# Nanobody swaps against a Sphingobium DnaA C-terminal domain protein

A tryptophan, set in a helix beside a phenylalanine and just beyond two aspartates, was the most distinctive residue of the site examined here. The target was a chromosomal replication initiator DnaA C-terminal domain-containing protein from Sphingobium, or possibly one domain of it.

Target sequence: MTSAADTAVSLALTMLVARIAGPAPQRRFGGKVRVADLIDTVAWFTSVDAGEIVGRTRKPVYFRPRAAVCWIACELGLGSTTVIGHALGGRDHTTVHHAVRRARALRHRDPAFRRLTDRLVNHFRDFQEN

Starting nanobody: EVQLVESGGGLVQPGGSLRLSCAASGFTLSSYLTAWYRQAPGKGRELVAGITSSGITFYADSVKGRFTISRDNAKNTLYLQMNSLRPEDTAVYYCAARDSEDYSSSSPSHWGQGTLVTVSS

Computed backbone of the complex, before any changes:
């Protein structure tokens, strides 16, 4: 059952992410980007339940968004792997490390995943101004 | 008890502008991930724009540069400013919210009844 439904989710994600970085409302953001913001955003654009991203399921449809969150959070410096793990349902820091490594591998092998993670990192960096 | 009520829809010519409002009652919008969706006849609902509880905004490809989402926390109201409207923007527009830190649900937990936007000459 990894067919039309998985493809449709993948295509929807690709289309949404490919355009996130366009001319956006410019208004400043004076706050700090949180891992919760990543979870909610990734859940929205992947049409995946945020509870499943945070939860314990190992289905591939939920693993890819979760790995993206872990990798992006690390790239943005939002906290240690321990902090990121706490935001992801109390996961151990070694689980976050594994997810980051898996995300790096996915970025290499899967152009759609690489485009997703690049677009999201760049988008959130606009809100992180030094 | 919890309600989202959209307003501001109507008939407008191509190139025109409209501002949609979504008044929330029974909960605080700034504690939620809030978004506008739209549904054209015979199609599914699609995300148009969203704003996180901390204020980070996102837009669908088809509306980037033309639409602006915003939130007035004092009025507990979500807005969508729609400029340079096109016939393909014709749809029922829905306000939706999901608890940003309650991960027990798979989709927005609250939906408005929708407001119709028709873009036609």
């Amino acid at each position: 059952m990894t067919s039309a439904a998985d493809t449709a989710v993948s295509l929807a994600l690709t289309m949404l992410v490919a355009r996130i970085a366009g001319p956006a409302p410019q208004r400043r953001f004076g706050g700090k980007v949180r891992v919760a913001d990543l979870i909610d955003t990734v859940a929205w654009f992947t049409s995946v339940d945020a509870g499943e991203i945070v939860g314990r399921t190992r289905k591939p449809v939920y693993f890819r968004p979760r790995a993206a969150v872990c990798w992006i959070a690390c790239e943005l410096g939002l906290g240690s792997t321990t902090v990121i793990g706490h935001a992801l349902g109390g996961r151990d820091h070694t689980t976050v490390h594994h997810a980051v490594r898996r995300a790096r591998a996915l970025r290499h092998r899967d152009p759609a995943f690489r485009r997703l993670t690049d677009r999201l990192v760049n988008h959130f960096r606009d809100f992180q101004e030094n | 008890e919890v309600q989202l009520v959209e307003s501001g829809g109507g008939l407008v010519q191509p190139g025109g502008s409209l501002r949609l409002s979504c008044a929330a009652s029974g909960f605080t919008l700034s504690s939620y991930l809030t978004a506008w969706y739209r549904q054209a006849p015979g199609k599914g609902r699609e995300l148009v724009a969203g704003i996180t509880s901390s204020g980070i905004t996102f837009y669908a490809d088809s509306v980037k540069g033309r639409f602006t989402i915003s939130r007035d926390n004092a009025k507990n109201t979500l807005y969508l400013q729609m400029n340079s409207l096109r016939p393909e923007d014709t749809a029922v527009y829905y306000c939706a919210a999901r608890d940003s830190e309650d991960y027990s649900s798979s989709s927005p937990s609250h939906w408005g009844q929708g407001t119709l936007v028709t873009v036609s000459s």

All structures and outcomes below were computed, and none was measured. Each round applied one or more swaps to the best design so far. Numbering runs sequentially along each chain and follows no antibody scheme.

## Round 1: S54K

Lysine replaced S54 in the binder's CDR2. The starting design could not be placed reliably on the target, so the serine had no assignable contacts. Computed binding went down. The variant could not be placed either, which left the loss unexplained.

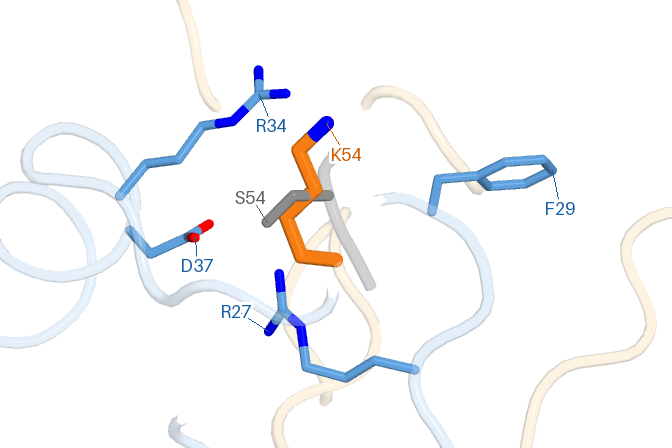
S54K near target R27, F29, R34 and D37, with the old side chain in gray, the new one in orange and target residues in blue. Each close-up shows one of several predicted models, with close polar atoms joined by dashes; the text follows the consensus of the predictions, so the two can differ.

## Round 2: F58T

CDR2 residue F58, likewise without assignable contacts, became threonine. The result was a large predicted gain, and the swap was carried forward. The binder now took up a defined position, with T58 against target W44 and F45. A compact side chain probably fitted beside these two rings where a third ring could not.

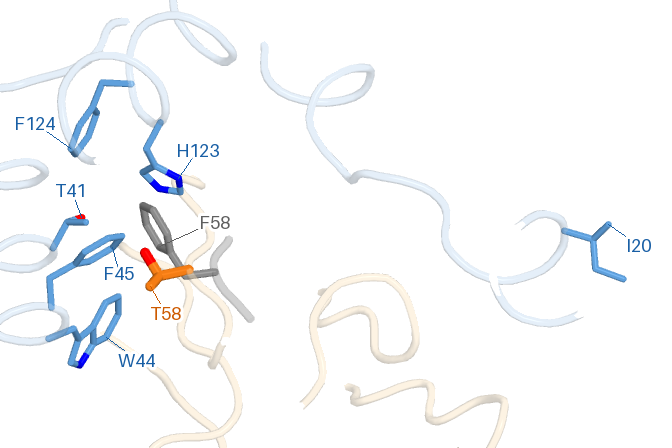
F58T with target T41, W44, F45, H123 and F124.

## Round 3: S54Q

In the best design so far, binder S54 formed a hydrogen bond to target D37. Swapping it for glutamine sent computed binding sharply down, and serine stayed. No reliable binding mode remained. Glutamine can also donate hydrogen bonds, but its longer side chain may have overshot the aspartate.

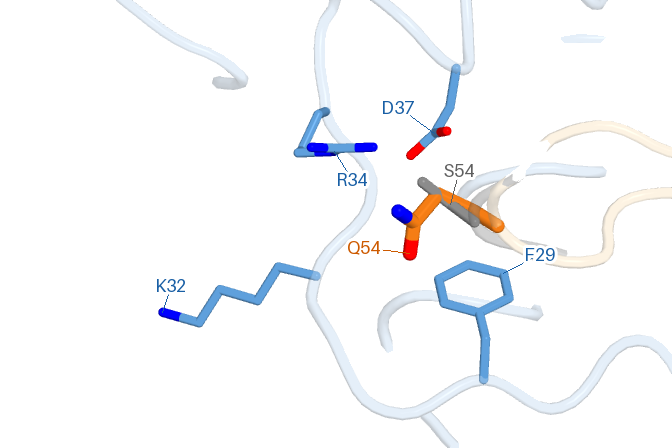
S54Q with target F29, K32, R34 and D37.

## Round 4: T58Y

Tyrosine replaced binder T58, which rested against target W44 and F45. A large predicted loss followed, so threonine was retained. As with the original phenylalanine, the binder could not be placed with confidence, suggesting that this position had too little room for an aromatic ring.

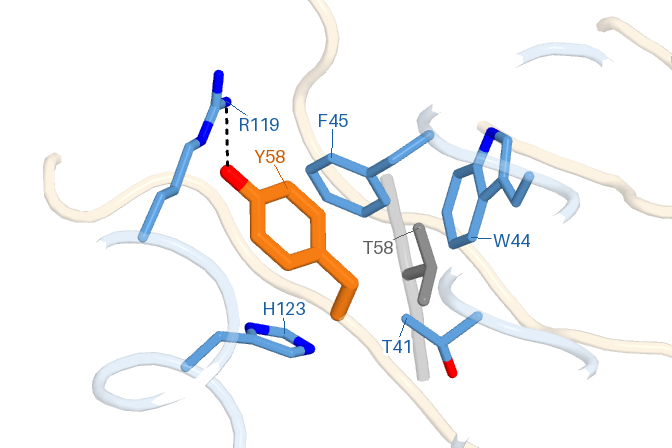
T58Y with target T41, W44, F45, R119 and H123.

## Round 5: L33F+T52N+I56P+Y59F

Four binder residues changed together. L33 in CDR1 had lain against target D40 and W44. In CDR2, T52 had hydrogen-bonded to target D37 and touched W44, I56 had contacted target F29, D37, F124 and F127, and Y59 had lacked a consistent partner.

Computed binding fell steeply, and the set was discarded. The variant had no dependable placement. Proline may have distorted CDR2 and weakened its hydrophobic contacts, but no single swap could be blamed.

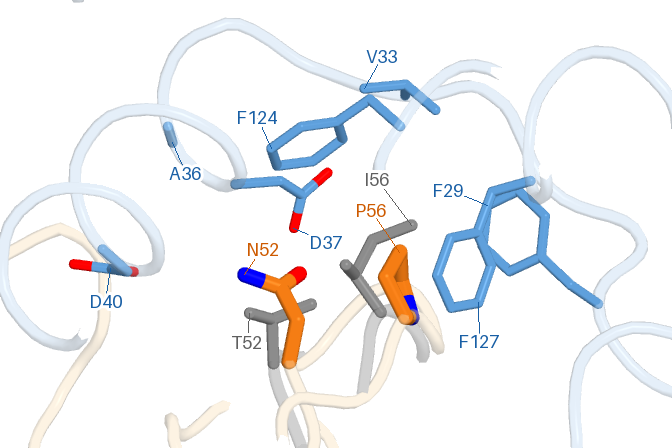
I56P and T52N overlaid on the earlier design's pose, with target F29, D37, D40, F124 and F127.

## Round 6: L33F+G55D+I56F+R98M

Binder L33, beside target D40 and W44, and binder I56, among the target's phenylalanines, both became phenylalanine. Aspartate replaced G55, which grazed target F29 and F127, and methionine replaced CDR3 residue R98, which formed a salt bridge with target D40.

The combination brought a large predicted loss and was dropped. No convincing complex emerged. Removing a positive charge and adding a negative one near target D37 and D40 was plausibly unfavorable, although the bulkier rings could also have been responsible.

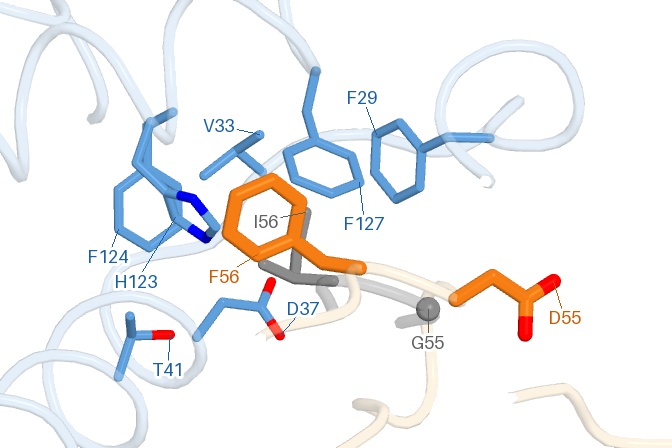
I56F and G55D overlaid on the earlier design's pose, with target F29, D37, H123, F124 and F127.

## Round 7: S100Y

S100 in the binder's CDR3, which only brushed target D40, became tyrosine. Computed binding dropped far below that of the best design so far. The binder no longer settled in a clear position, perhaps because the loop could not accommodate a large ring while keeping its shape.

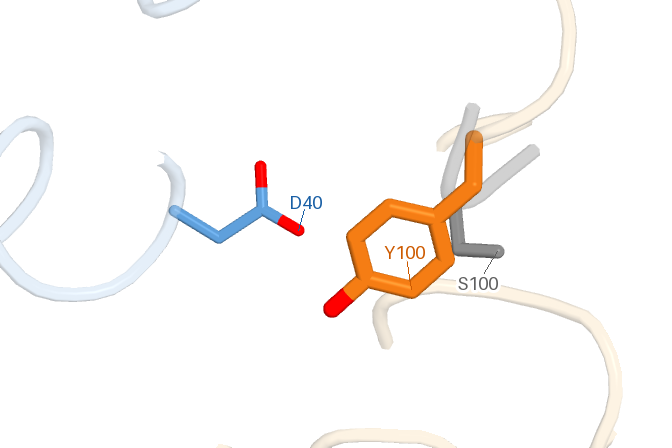
S100Y overlaid on the earlier design's pose, with target D40.

## Round 8: S100K

The same serine, at the edge of target D40, was next swapped for lysine. This too gave a large predicted loss, and S100 remained.

The lysine found no lasting partner despite the nearby acid, and the binder shifted. Its T52 no longer packed against target D37, its E101 lost a salt bridge to target R34, and its Y103 left target I39. Both swaps at position 100 were consistent with a need for a small residue there.

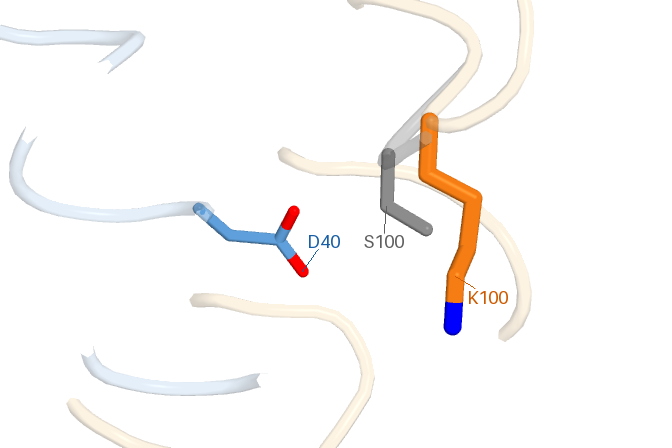
S100K with target D40, the old binder overlaid on the new pose.

## Round 9: I56L

Leucine replaced binder I56, which sat against target F29, D37, F124 and F127. Computed binding went down markedly, and isoleucine was kept. Leucine still reached the three phenylalanines, but it touched target V33 instead of D37, and the binder moved. Because the two side chains are isomers, shape probably mattered here beyond hydrophobicity alone.

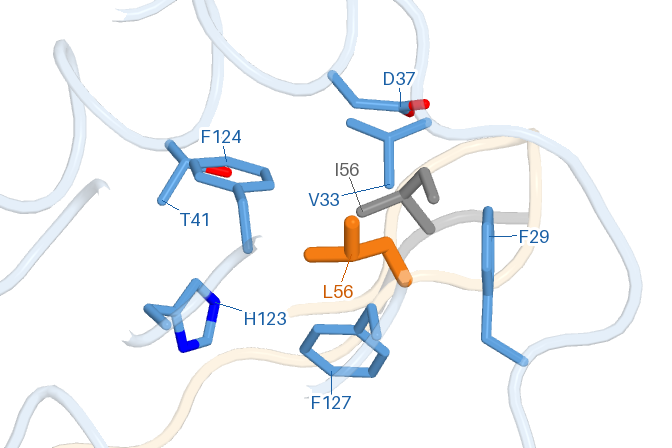
I56L with target F29, V33, D37, F124 and F127.

## Round 10: Y103L

Binder Y103 in CDR3 covered target I39, A50, G51 and V54. Its swap to leucine produced a large predicted loss and was not kept. The variant could not be positioned reliably. A flat ring may have suited this patch of small and aliphatic residues better than a shorter, branched chain.

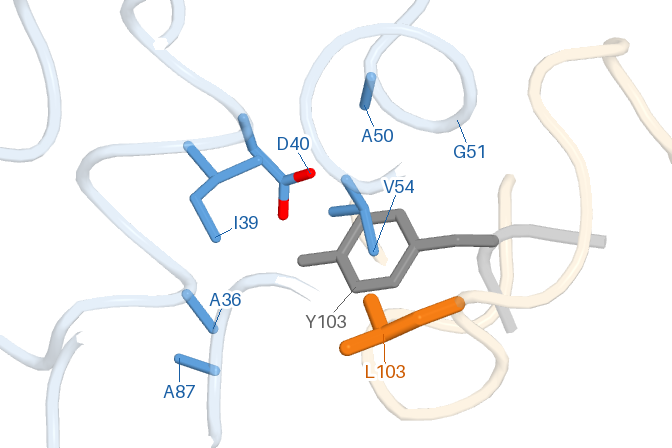
Y103L overlaid on the earlier design's pose, with target I39, D40, A50, G51 and V54.

## Round 11: Y103W

Tryptophan then replaced the tyrosine over the same target patch. Computed binding again fell sharply, and no trustworthy binding mode was found. Aromatic character was apparently insufficient: the indole may have been too broad, and it lacked the tyrosine hydroxyl.

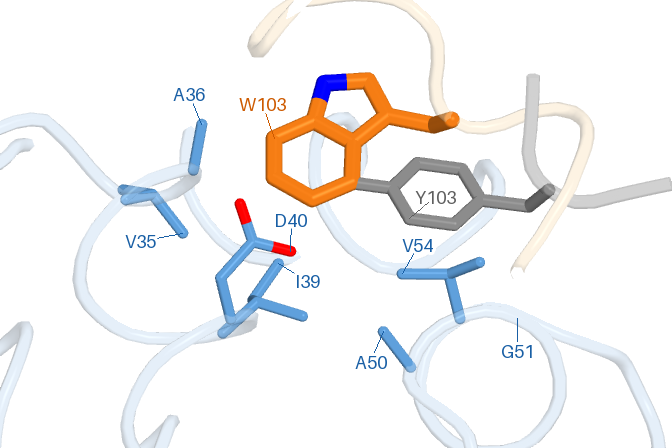
Y103W with target A36, I39, D40, A50, G51 and V54.

## Round 12: Y103I

Isoleucine took the place of binder Y103, the partner of target I39, A50, G51 and V54. The predicted loss was large, so tyrosine stayed. This variant also lacked a defined placement. Taken together, the three swaps suggested that the patch favored tyrosine's ring size, its hydroxyl or both.

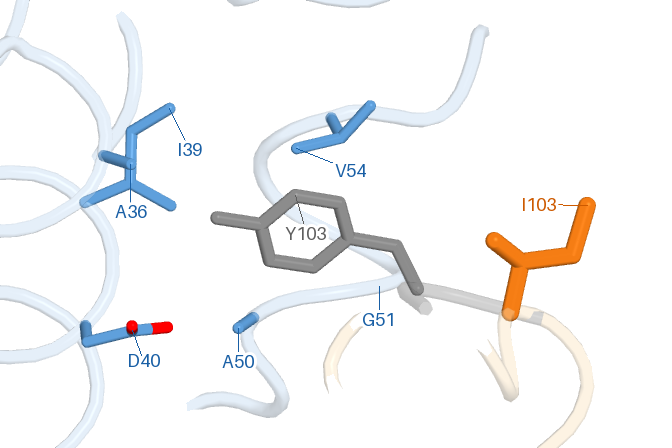
Y103I overlaid on the earlier design's pose, with target I39, D40, A50, G51 and V54.

## Round 13: G50M+S54R+I56W+Y59W

Four CDR2 residues were enlarged at once. G50 had lightly touched target W44, S54 had hydrogen-bonded to target D37, I56 had met D37 and the three target phenylalanines, and Y59 had made no persistent contact.

Computed binding went far down, and none of the swaps was retained. The complex became uncertain. The added bulk probably crowded the interface, although individual effects could not be separated.

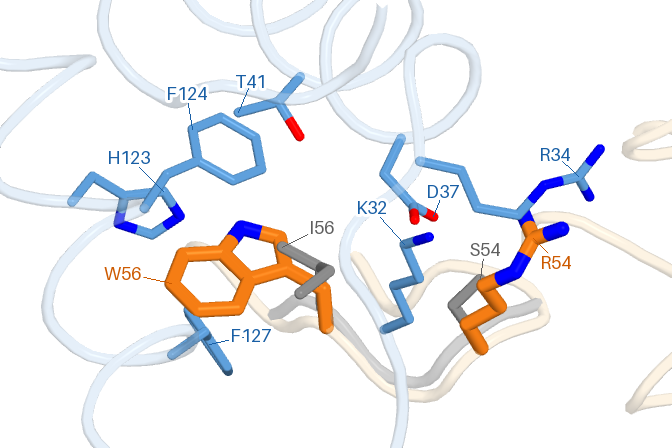
I56W and S54R overlaid on the earlier design's pose, with target K32, R34, D37, F124 and F127.

## Round 14: G50I

Binder G50, in glancing contact with target W44, became isoleucine. The outcome was a predicted loss, and glycine stayed. I50 pressed against target W44 and F45, while binder T52 lost its own contact with W44. The new side chain seemed to gain packing at the expense of the existing fit around the tryptophan.

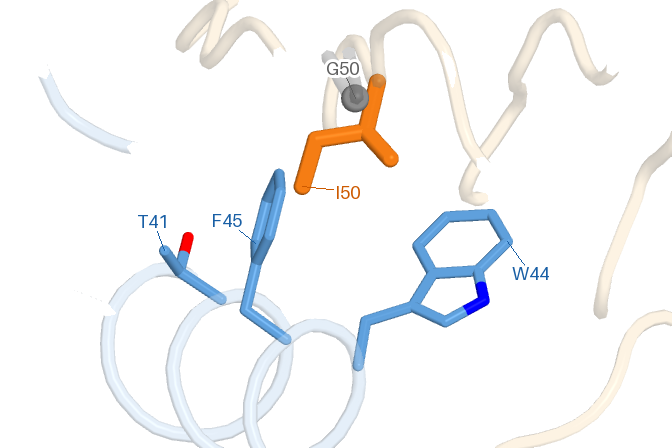
G50I with target T41, W44 and F45.

## Round 15: P108K

Lysine replaced binder P108, a CDR3 residue with no regular target contact. Computed binding went up, and the variant became the best design so far. K108 had no regular partner either, so contacts did not explain the gain. Removing proline's backbone constraint may have helped the loop adjust.

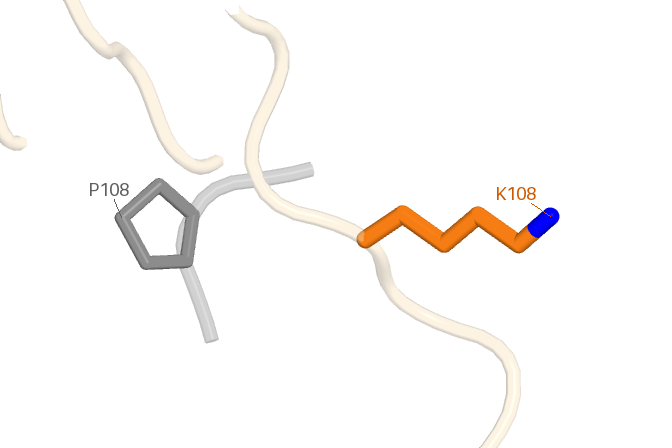
P108K with the old binder overlaid on the new pose and no target residue close enough to be drawn.

## Round 16: T34M+I51L+S54N+S109F

These swaps spanned all three CDRs. Binder T34 and I51 had each skimmed target W44, S54 had hydrogen-bonded to target D37, and S109 had made no sustained contact. Together the swaps yielded a predicted gain, and all four were carried forward.

Binder M34, L51 and F109 touched target W44 only lightly. N54 kept the hydrogen bond to target D37, added one to the backbone of target K32, and lay against target F29, R34 and D37. The binder shifted, and its Y103 gained packing against target D40. Asparagine, one methylene shorter than glutamine, may have placed its amide at a suitable distance for both bonds. It was never tested alone, however, so the gain belonged to the set.

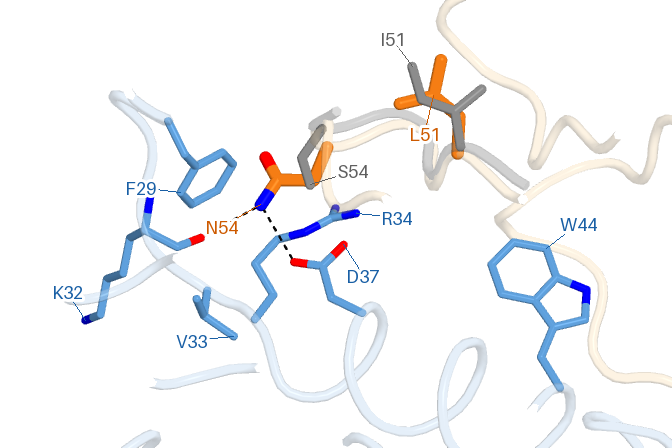
S54N and I51L with target F29, K32, V33, R34, D37 and W44.

## The design carrying T34M+I51L+S54N+F58T+P108K+S109F

The round 16 variant was the best overall, with a large predicted gain over the start and a confidently modelled interface.

Final sequence: EVQLVESGGGLVQPGGSLRLSCAASGFTLSSYLMAWYRQAPGKGRELVAGLTSNGITTYADSVKGRFTISRDNAKNTLYLQMNSLRPEDTAVYYCAARDSEDYSSSSKFHWGQGTLVTVSS

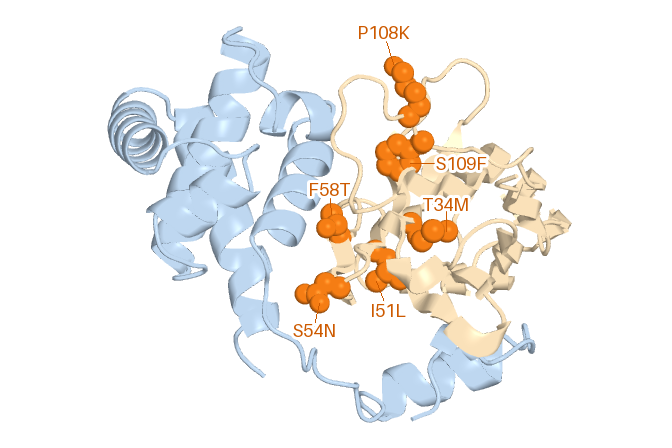
The whole final complex, with the target in pale blue, the binder in pale orange and side chains that differ from the start as orange spheres.

## What the predictions favored

Around target W44, the predictions favored a close but uncrowded fit. Binder L33, T58 and framework L47 lay against the tryptophan, and framework Y37 hydrogen-bonded to it. Compact threonine at position 58 gave the largest isolated gain, and glycine was preferred to isoleucine at position 50.

The target's charged residues were met by hydrogen-bonding groups and opposite charges. Short polar side chains at binder positions 52 and 54 engaged target D37, and binder S53 bonded to target R34. Binder R98 formed a salt bridge with target D40, as did binder D61 with target R119, while the backbone of binder T57 bonded to target H123. Of these binder positions, only 54 was varied alone.

Two hydrophobic patches appeared selective for shape. Target F29, F124 and F127 favored isoleucine at binder position 56, even over leucine. Target I39, A50, G51 and V54 favored tyrosine at binder position 103, where it also hydrogen-bonded to target D40.

The predictions argued against aromatic rings at binder position 58, long side chains at 54, added bulk at 50 or 100, and even conservative swaps of I56 or Y103.